# Designing a nanobody against FliT

A helical surface that mixes leucines with charged and polar side chains poses a chemical problem: a binder must cover the hydrocarbon while replacing the water it strips from the polar groups. The target here is such a surface on the flagellar protein FliT from Piscirickettsiaceae, and the binder is a nanobody. All structures and binding outcomes are computed, and none has been tested by experiment.

Target sequence: MTPAFLNCLHESQLLLDLAQKGDWDAFIERHSAWSHQVDNVIQSSSKDEPEGTSIRQLLNDVDEIRSLIRHRMTELESQVSSGRQQKQAVKQYLK

Starting nanobody: QVQLQESGGGLVQPGGSLRLSCAASGTILSDYPSGWYRQAPGKERELVASISRRGRKLYAESVEGRFTISRDNVKNTLYLQMNSLKPEDTAMYYCRDGYTDSWGQGTQVTVSS

In silico complex, binder last:
């Protein structure tokens, strides 16, 4: 695969691993650069006939990353209720 | 601290083979993707092979079929088997742990008759 696709797929694997391990701080730090890389390779591919396999691999990784983000959002919605109870308890202690 | 030590470079004739090693400490290579990069004089550093946590291997088109990346999780060591070497493969080779953005010092590979 081309260097641009290789770099992009390598970084997508890092993002997948960070999400699966729950390291969301590191995920957030790297997601913006990865998203920019994705945009660049898609734009270049639309001009010069891309490798279909490389594009399919990238789209699969994007879909999996989106799925992990969606799952994380559901977890955070649940934790907001628990976090309010914990925050109230901490405030009483700090009085 | 993360430390990466590359070894196994050298001078080799076209068509020859070399096996590069990258011993890691302060990080666990099996936890994140890692890769081999190379930099020829006057060129940008380029990724040539990558291995994911689950073992998915990716290769640059210039080395596919000739290079093989592997990882020994017990020794915490990354390998690059380089076969059918060409003069174009002449470069300083670096390993990189994807999580910590750490580089080793590199090992020189020179392919010349």
């Amino acid at each position: 695969m081309t260097p641009a696709f290789l770099n992009c797929l390598h970084e997508s694997q890092l993002l997948l691993d960070l999400a699966q391990k729950g390291d969301w701080d590191a995920f957030i730090e790297r997601h913006s650069a990865w998203s920019h890389q994705v945009d660049n390779v898609i734009q270049s591919s639309s001009k010069d006939e891309p490798e279909g396999t490389s594009i399919r691999q990238l789209l699969n990784d994007v879909d999996e990353i989106r799925s992990l983000i969606r799952h994380r959002m559901t977890e955070l919605e649940s934790q907001v209720s628990s976090g309010r109870q914990q925050k109230q308890a901490v405030k009483q202690y700090l009085k | 601290q993360v430390q990466l030590q590359e070894s196994g470079g050298g001078l080799v004739q076209p068509g020859g083979s070399l096996r590069l090693s990258c011993a890691a400490s302060g990080t666990i290579l099996s936890d994140y993707p890692s890769g081999w990069y190379r930099q020829a004089p006057g060129k940008e550093r380029e990724l040539v092979a990558s291995i994911s946590r689950r073992g998915r291997k990716l290769y640059a088109e210039s080395v596919e079929g000739r290079f093989t990346i592997s990882r020994d999780n017990v020794k915490n060591t990354l390998y690059l088997q380089m076969n059918s070497l060409k003069p174009e493969d002449t470069a300083m080779y670096y390993c990189r742990d994807g999580y910590t953005d750490s580089w080793g010092q590199g090992t020189q590979v020179t392919v010349s008759s």

Numbering runs sequentially along each chain, without an antibody numbering scheme. Substitutions are always in the nanobody, and target residues are labelled FliT. Each mutant is made from, and compared with, the working design, meaning the best so far.

## 1. CDR2 and CDR3

The mutant with L58V, Y59F, T100L and D101H is expected to be a much weaker binder. In the starting design, L58 rests against FliT M1, L6 and L9, Y59 makes a backbone hydrogen bond to FliT M1, and D101 forms a salt bridge with FliT R30. T100 has no steady contact. The mutant yields no reliable pose, so the damage cannot be located.

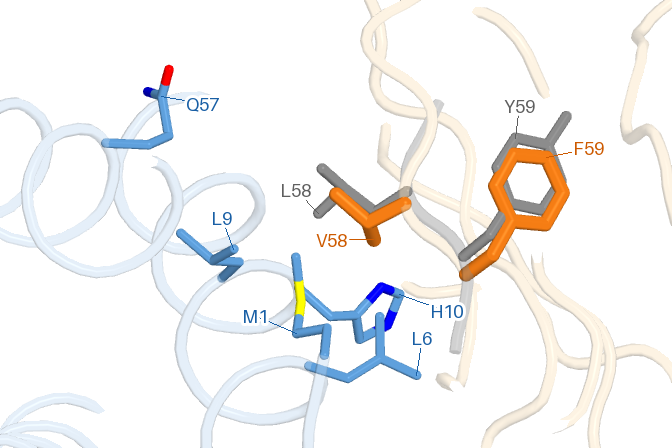
L58V and Y59F near FliT M1, L6 and L9, with old side chains gray, new ones orange and target residues blue. Throughout, dashed lines are the polar contacts of just the one model drawn; a bond that most other predictions lack is treated as absent in the text.

## 2. All three CDRs

Combining D31K, R54S, L58I and Y99R is also expected to give a far weaker binder. I58 keeps the leucine's contacts, S54 replaces an arginine that only grazed the target, and R99 pairs with FliT D23 but gives up contact with FliT L18. K31 replaces the salt bridge to FliT K21 with a like charge, a plausible but unisolated cause.

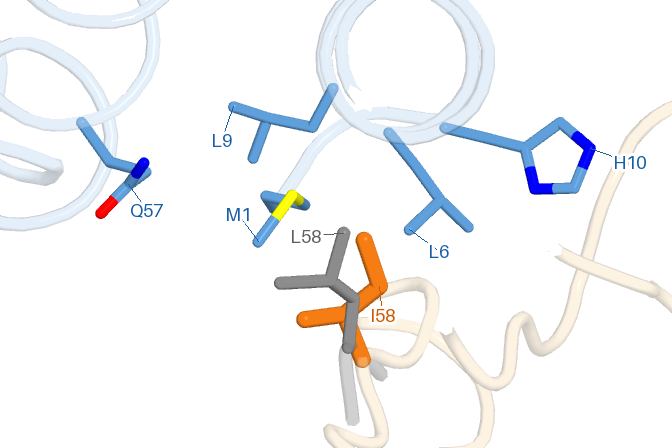
L58I beside FliT M1, L6 and L9.

## 3. CDR1

With S34T, the nanobody is expected to be a stronger binder. Both serine and threonine merely brush FliT H10, while nearby Y32 gains contact with FliT D17. The added methyl may settle the loop indirectly. This becomes the working design.

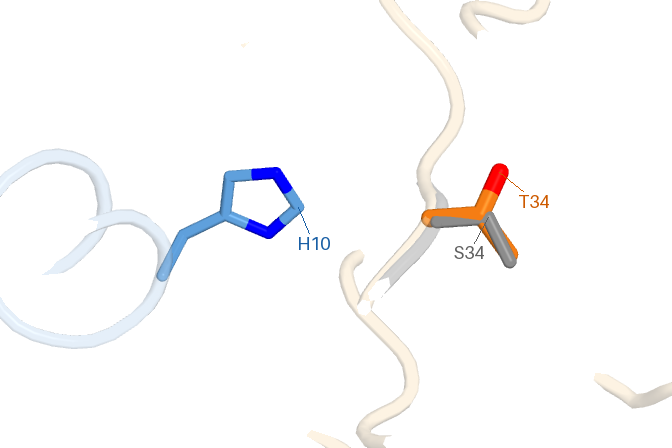
S34T near FliT H10.

## 4. CDR2 and CDR3

S52Q and G98T together are expected to make a stronger binder, and both are carried forward. Q52 lies against FliT Q13, which serine only grazed. T98 keeps glycine's backbone hydrogen bond to FliT R30, adds one to FliT H10, and touches FliT H10 and L14. Threonine's hydroxyl and methyl suit this mixed patch, though neither substitution is tested alone. R96 also gains a salt bridge to FliT E11, while D101 loses its own to FliT R30.

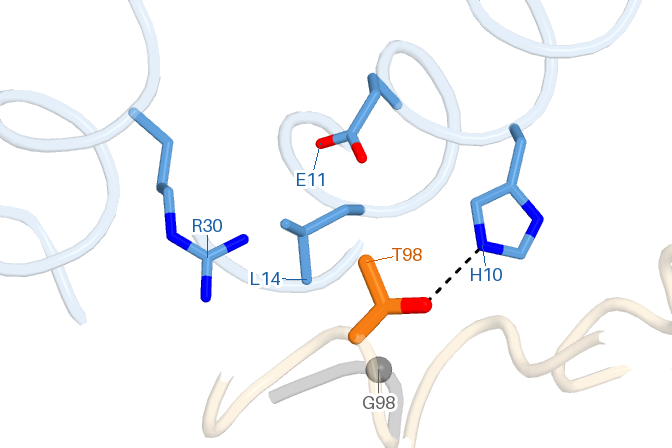
G98T among FliT H10, E11, L14 and R30.

## 5. CDR1

P33I is expected to leave a much weaker binder. Isoleucine keeps proline's contacts with FliT H10 and Q13 but trades FliT L14 for D17. Its neighbor Y32 loses FliT L14, D17 and L18, suggesting that the loop shifts in this background.

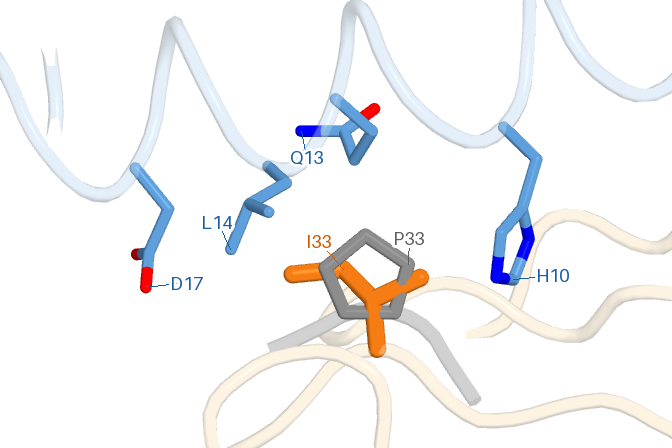
P33I with FliT H10, Q13, L14 and D17.

## 6. CDR1 and CDR2

A far weaker binder is expected from G35L with Y59E. G35 only skims FliT H10, and Y59 now only skims FliT M1 and L6. Added bulk at one position or charge at the other could be responsible, but there is no dependable pose to decide between them.

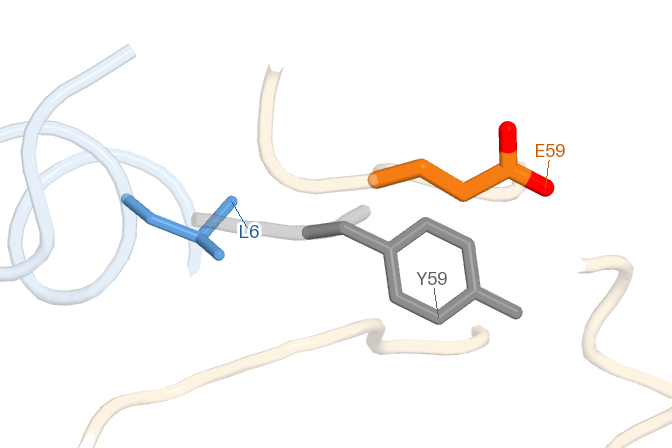
Y59E near FliT L6.

## 7. CDR2

The S50T mutant is expected to be a comparable binder. Threonine preserves the hydrogen bond to FliT H10 and adds contact with FliT L6, while R56 and L58 lose contacts elsewhere. Either small hydroxyl side chain seems to serve, and the working design keeps serine.

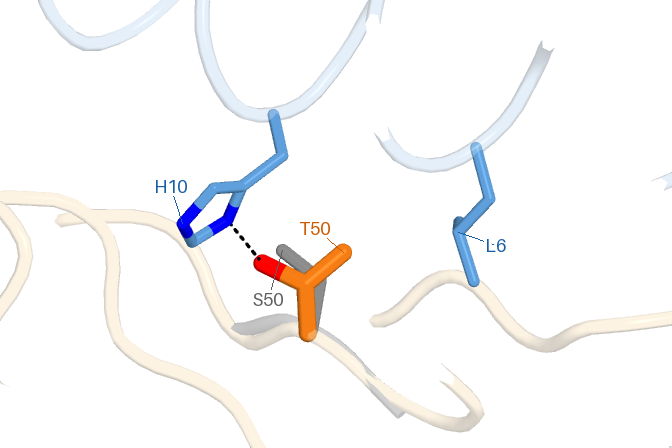
S50T beside FliT L6 and H10.

## 8. CDR1 and CDR3

Y32I, P33L, R96S and Y99W are expected to produce a much weaker binder. They alter the residues covering FliT L14 and L18 and remove the salt bridge from R96 to FliT E11. No trustworthy pose emerges, leaving their separate effects unknown.

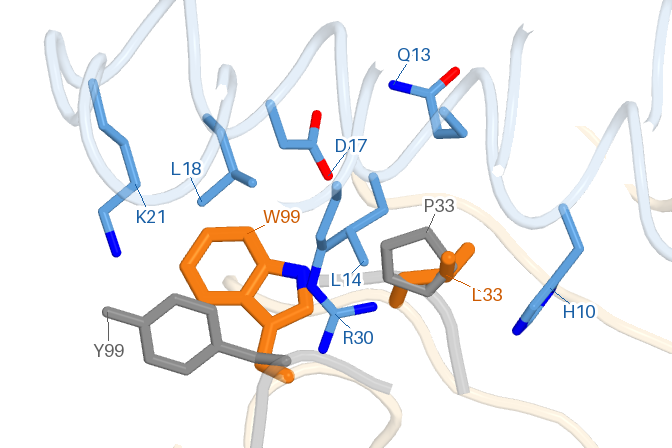
Y99W and P33L with FliT H10, Q13, L14, D17, L18 and R30.

## 9. CDR1 and CDR2

With P33I, Q52S, R53G and K57T, the mutant is expected to be a stronger binder, and it becomes the working design. R53 gives up its salt bridge to FliT D17 and its hydrogen bond to FliT Q20. Instead, the backbones of G53 and I33 both hydrogen-bond to FliT D17. I33 retains proline's contacts, S52 still meets FliT Q13, and T57, like the lysine, has no steady contact. R56 gains a salt bridge to FliT D61.

Unlike proline, isoleucine has a backbone NH to offer a carboxylate. Given mutant 5, that advantage seems to depend on the accompanying changes, perhaps the smaller residues at 52 and 53.

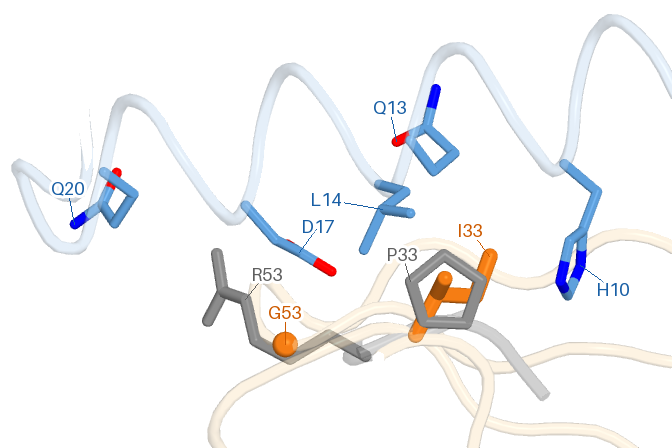
P33I and R53G around FliT H10, Q13, L14, D17 and Q20.

## 10. CDR2

S52V plus R56Q is expected to yield a far weaker binder. Q56 hydrogen-bonds to FliT Q13 but cannot keep the salt bridge to FliT D61. V52 extends its contacts to FliT L14 and D17 just as Y32 loses them, so crowding may contribute too.

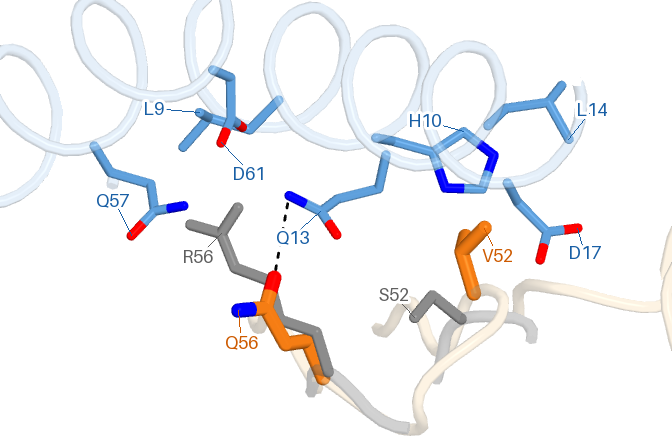
S52V and R56Q near FliT Q13, L14, D17 and D61.

## 11. CDR2

The pair S52N and R56T is likewise expected to make a much weaker binder. N52 hydrogen-bonds to FliT Q13, while the short T56 hardly reaches that residue and loses FliT D61. The missing salt bridge is shared with mutant 10, although both also replace S52.

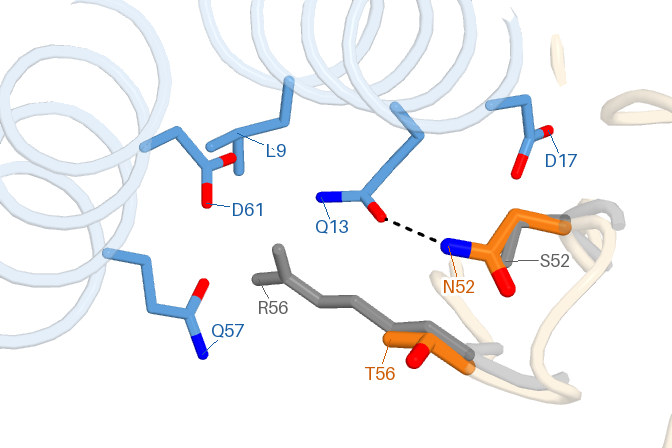
R56T and S52N near FliT Q13, D17 and D61.

## 12. All three CDRs

For I33P, G53R, R54S and Y99R, a far weaker binder is expected. Salt bridges form from R53 to FliT D17 and from R99 to FliT D23, but the backbone bonds to FliT D17 vanish and R53 sits near the like-charged FliT K21. S54 also abandons the contacts that R54 now makes with FliT L16, Q20 and E64. The new charge pairs apparently cannot cover these losses.

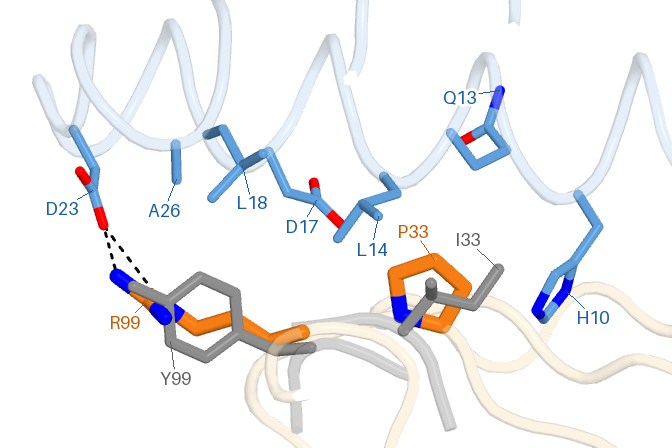
I33P and Y99R with FliT Q13, L14, D17, L18 and D23.

## 13. CDR1 and CDR2

The mutant carrying Y32K and R56S is expected to be a much weaker binder. The tyrosine spans FliT L14, D17, L18 and K21, whereas lysine only brushes FliT D17 and K21. S56 loses the salt bridge to FliT D61, so either change could be responsible.

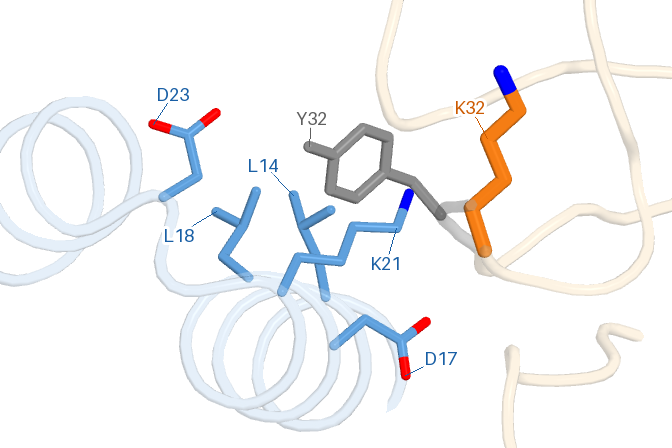
Y32K beside FliT L14, D17, L18 and K21.

## 14. CDR1 and CDR2

Y32N with R54Q is expected to give a far weaker binder as well. N32 hydrogen-bonds to FliT K21 but leaves the leucines. Q54 engages FliT Q20, losing contact with FliT L16 and the salt bridge to FliT E64, and D31 loses its salt bridge to FliT K21. Small amides seem poor replacements for this combination of ring and charge.

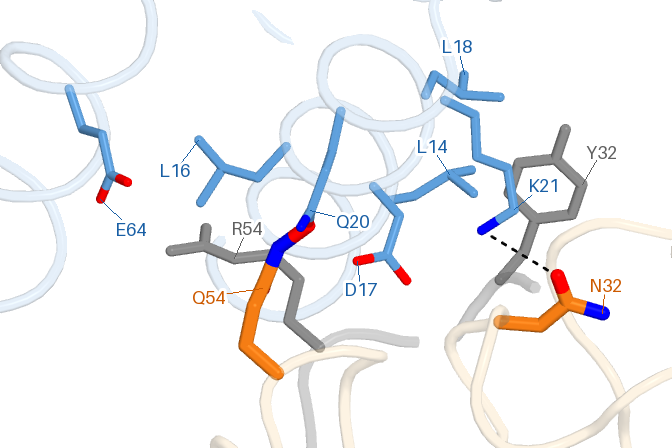
R54Q and Y32N among FliT L14, L16, L18, Q20, K21 and E64.

## 15. CDR3

After Y99L, the nanobody is expected to be about as strong a binder as before. Leucine only grazes FliT L14, L18 and R30, and lacks the tyrosine's hydrogen bonds to FliT D23 and R30. Those bonds apparently add little. The working design retains Y99.

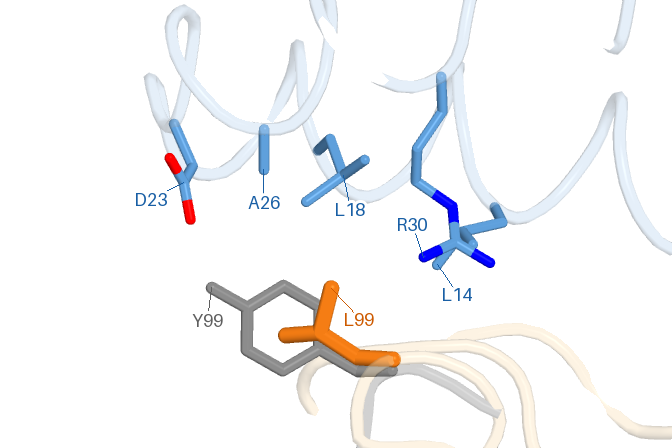
Y99L near FliT L14, L18, D23 and R30.

## 16. CDR1

I33L is expected to result in a weaker binder. Leucine touches the same FliT H10, Q13 and L14 and keeps the backbone bond to FliT D17, so its own contacts do not explain the drop. FliT H10 switches its hydrogen bond from T98 to Y37, hinting that side-chain shape matters here.

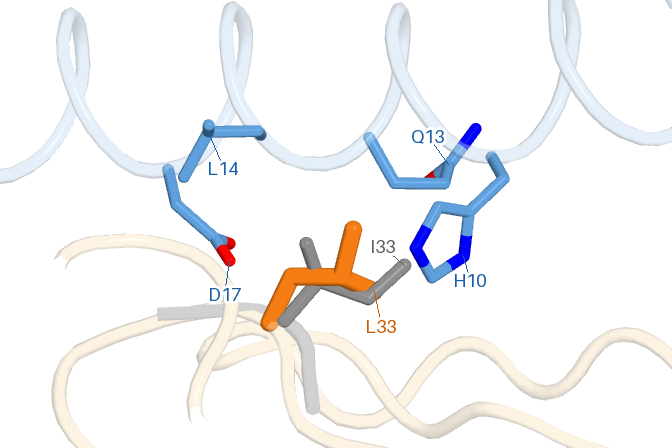
I33L with FliT H10, Q13, L14 and D17.

## The final design

The best design is mutant 9, which differs from the start by P33I, S34T, R53G, K57T and G98T. Its interface is modelled with confidence, and it is expected to be a much stronger binder than the starting nanobody.

Final sequence: QVQLQESGGGLVQPGGSLRLSCAASGTILSDYITGWYRQAPGKERELVASISGRGRTLYAESVEGRFTISRDNVKNTLYLQMNSLKPEDTAMYYCRDTYTDSWGQGTQVTVSS

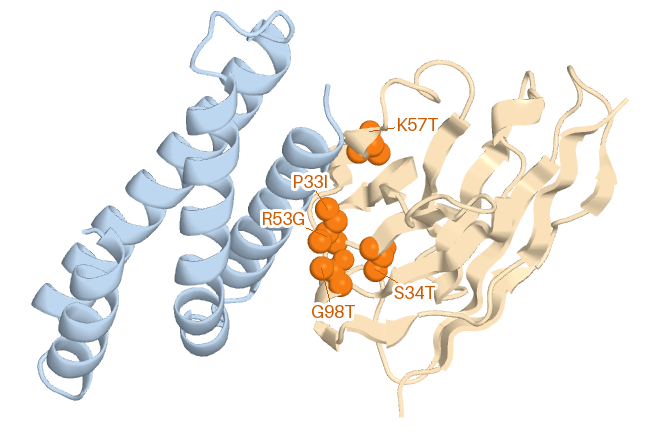
The final complex, with FliT pale blue, the nanobody pale orange and side chains that differ from the start as orange spheres.

## What FliT wants from a binder

The predictions favor tyrosine at 32 over FliT L14 and L18, threonine at 34, and small hydroxyl side chains at 50 and 98 for FliT H10. They prefer isoleucine to leucine at 33, in the company of S52 and G53, with backbone groups satisfying FliT D17. Around this center, they favor complementary charges: D31 for FliT K21, R54 for FliT E64 and R56 for FliT D61. L47 and L58 supply nonpolar contact near FliT L6 and L9, and position 99 tolerates leucine.

The predictions discourage I33 in the background with Q52 and R53. They also argue against replacing Y32, reversing the charge at 31 or removing the arginines at 54 and 56, though those changes appear only in combination with others.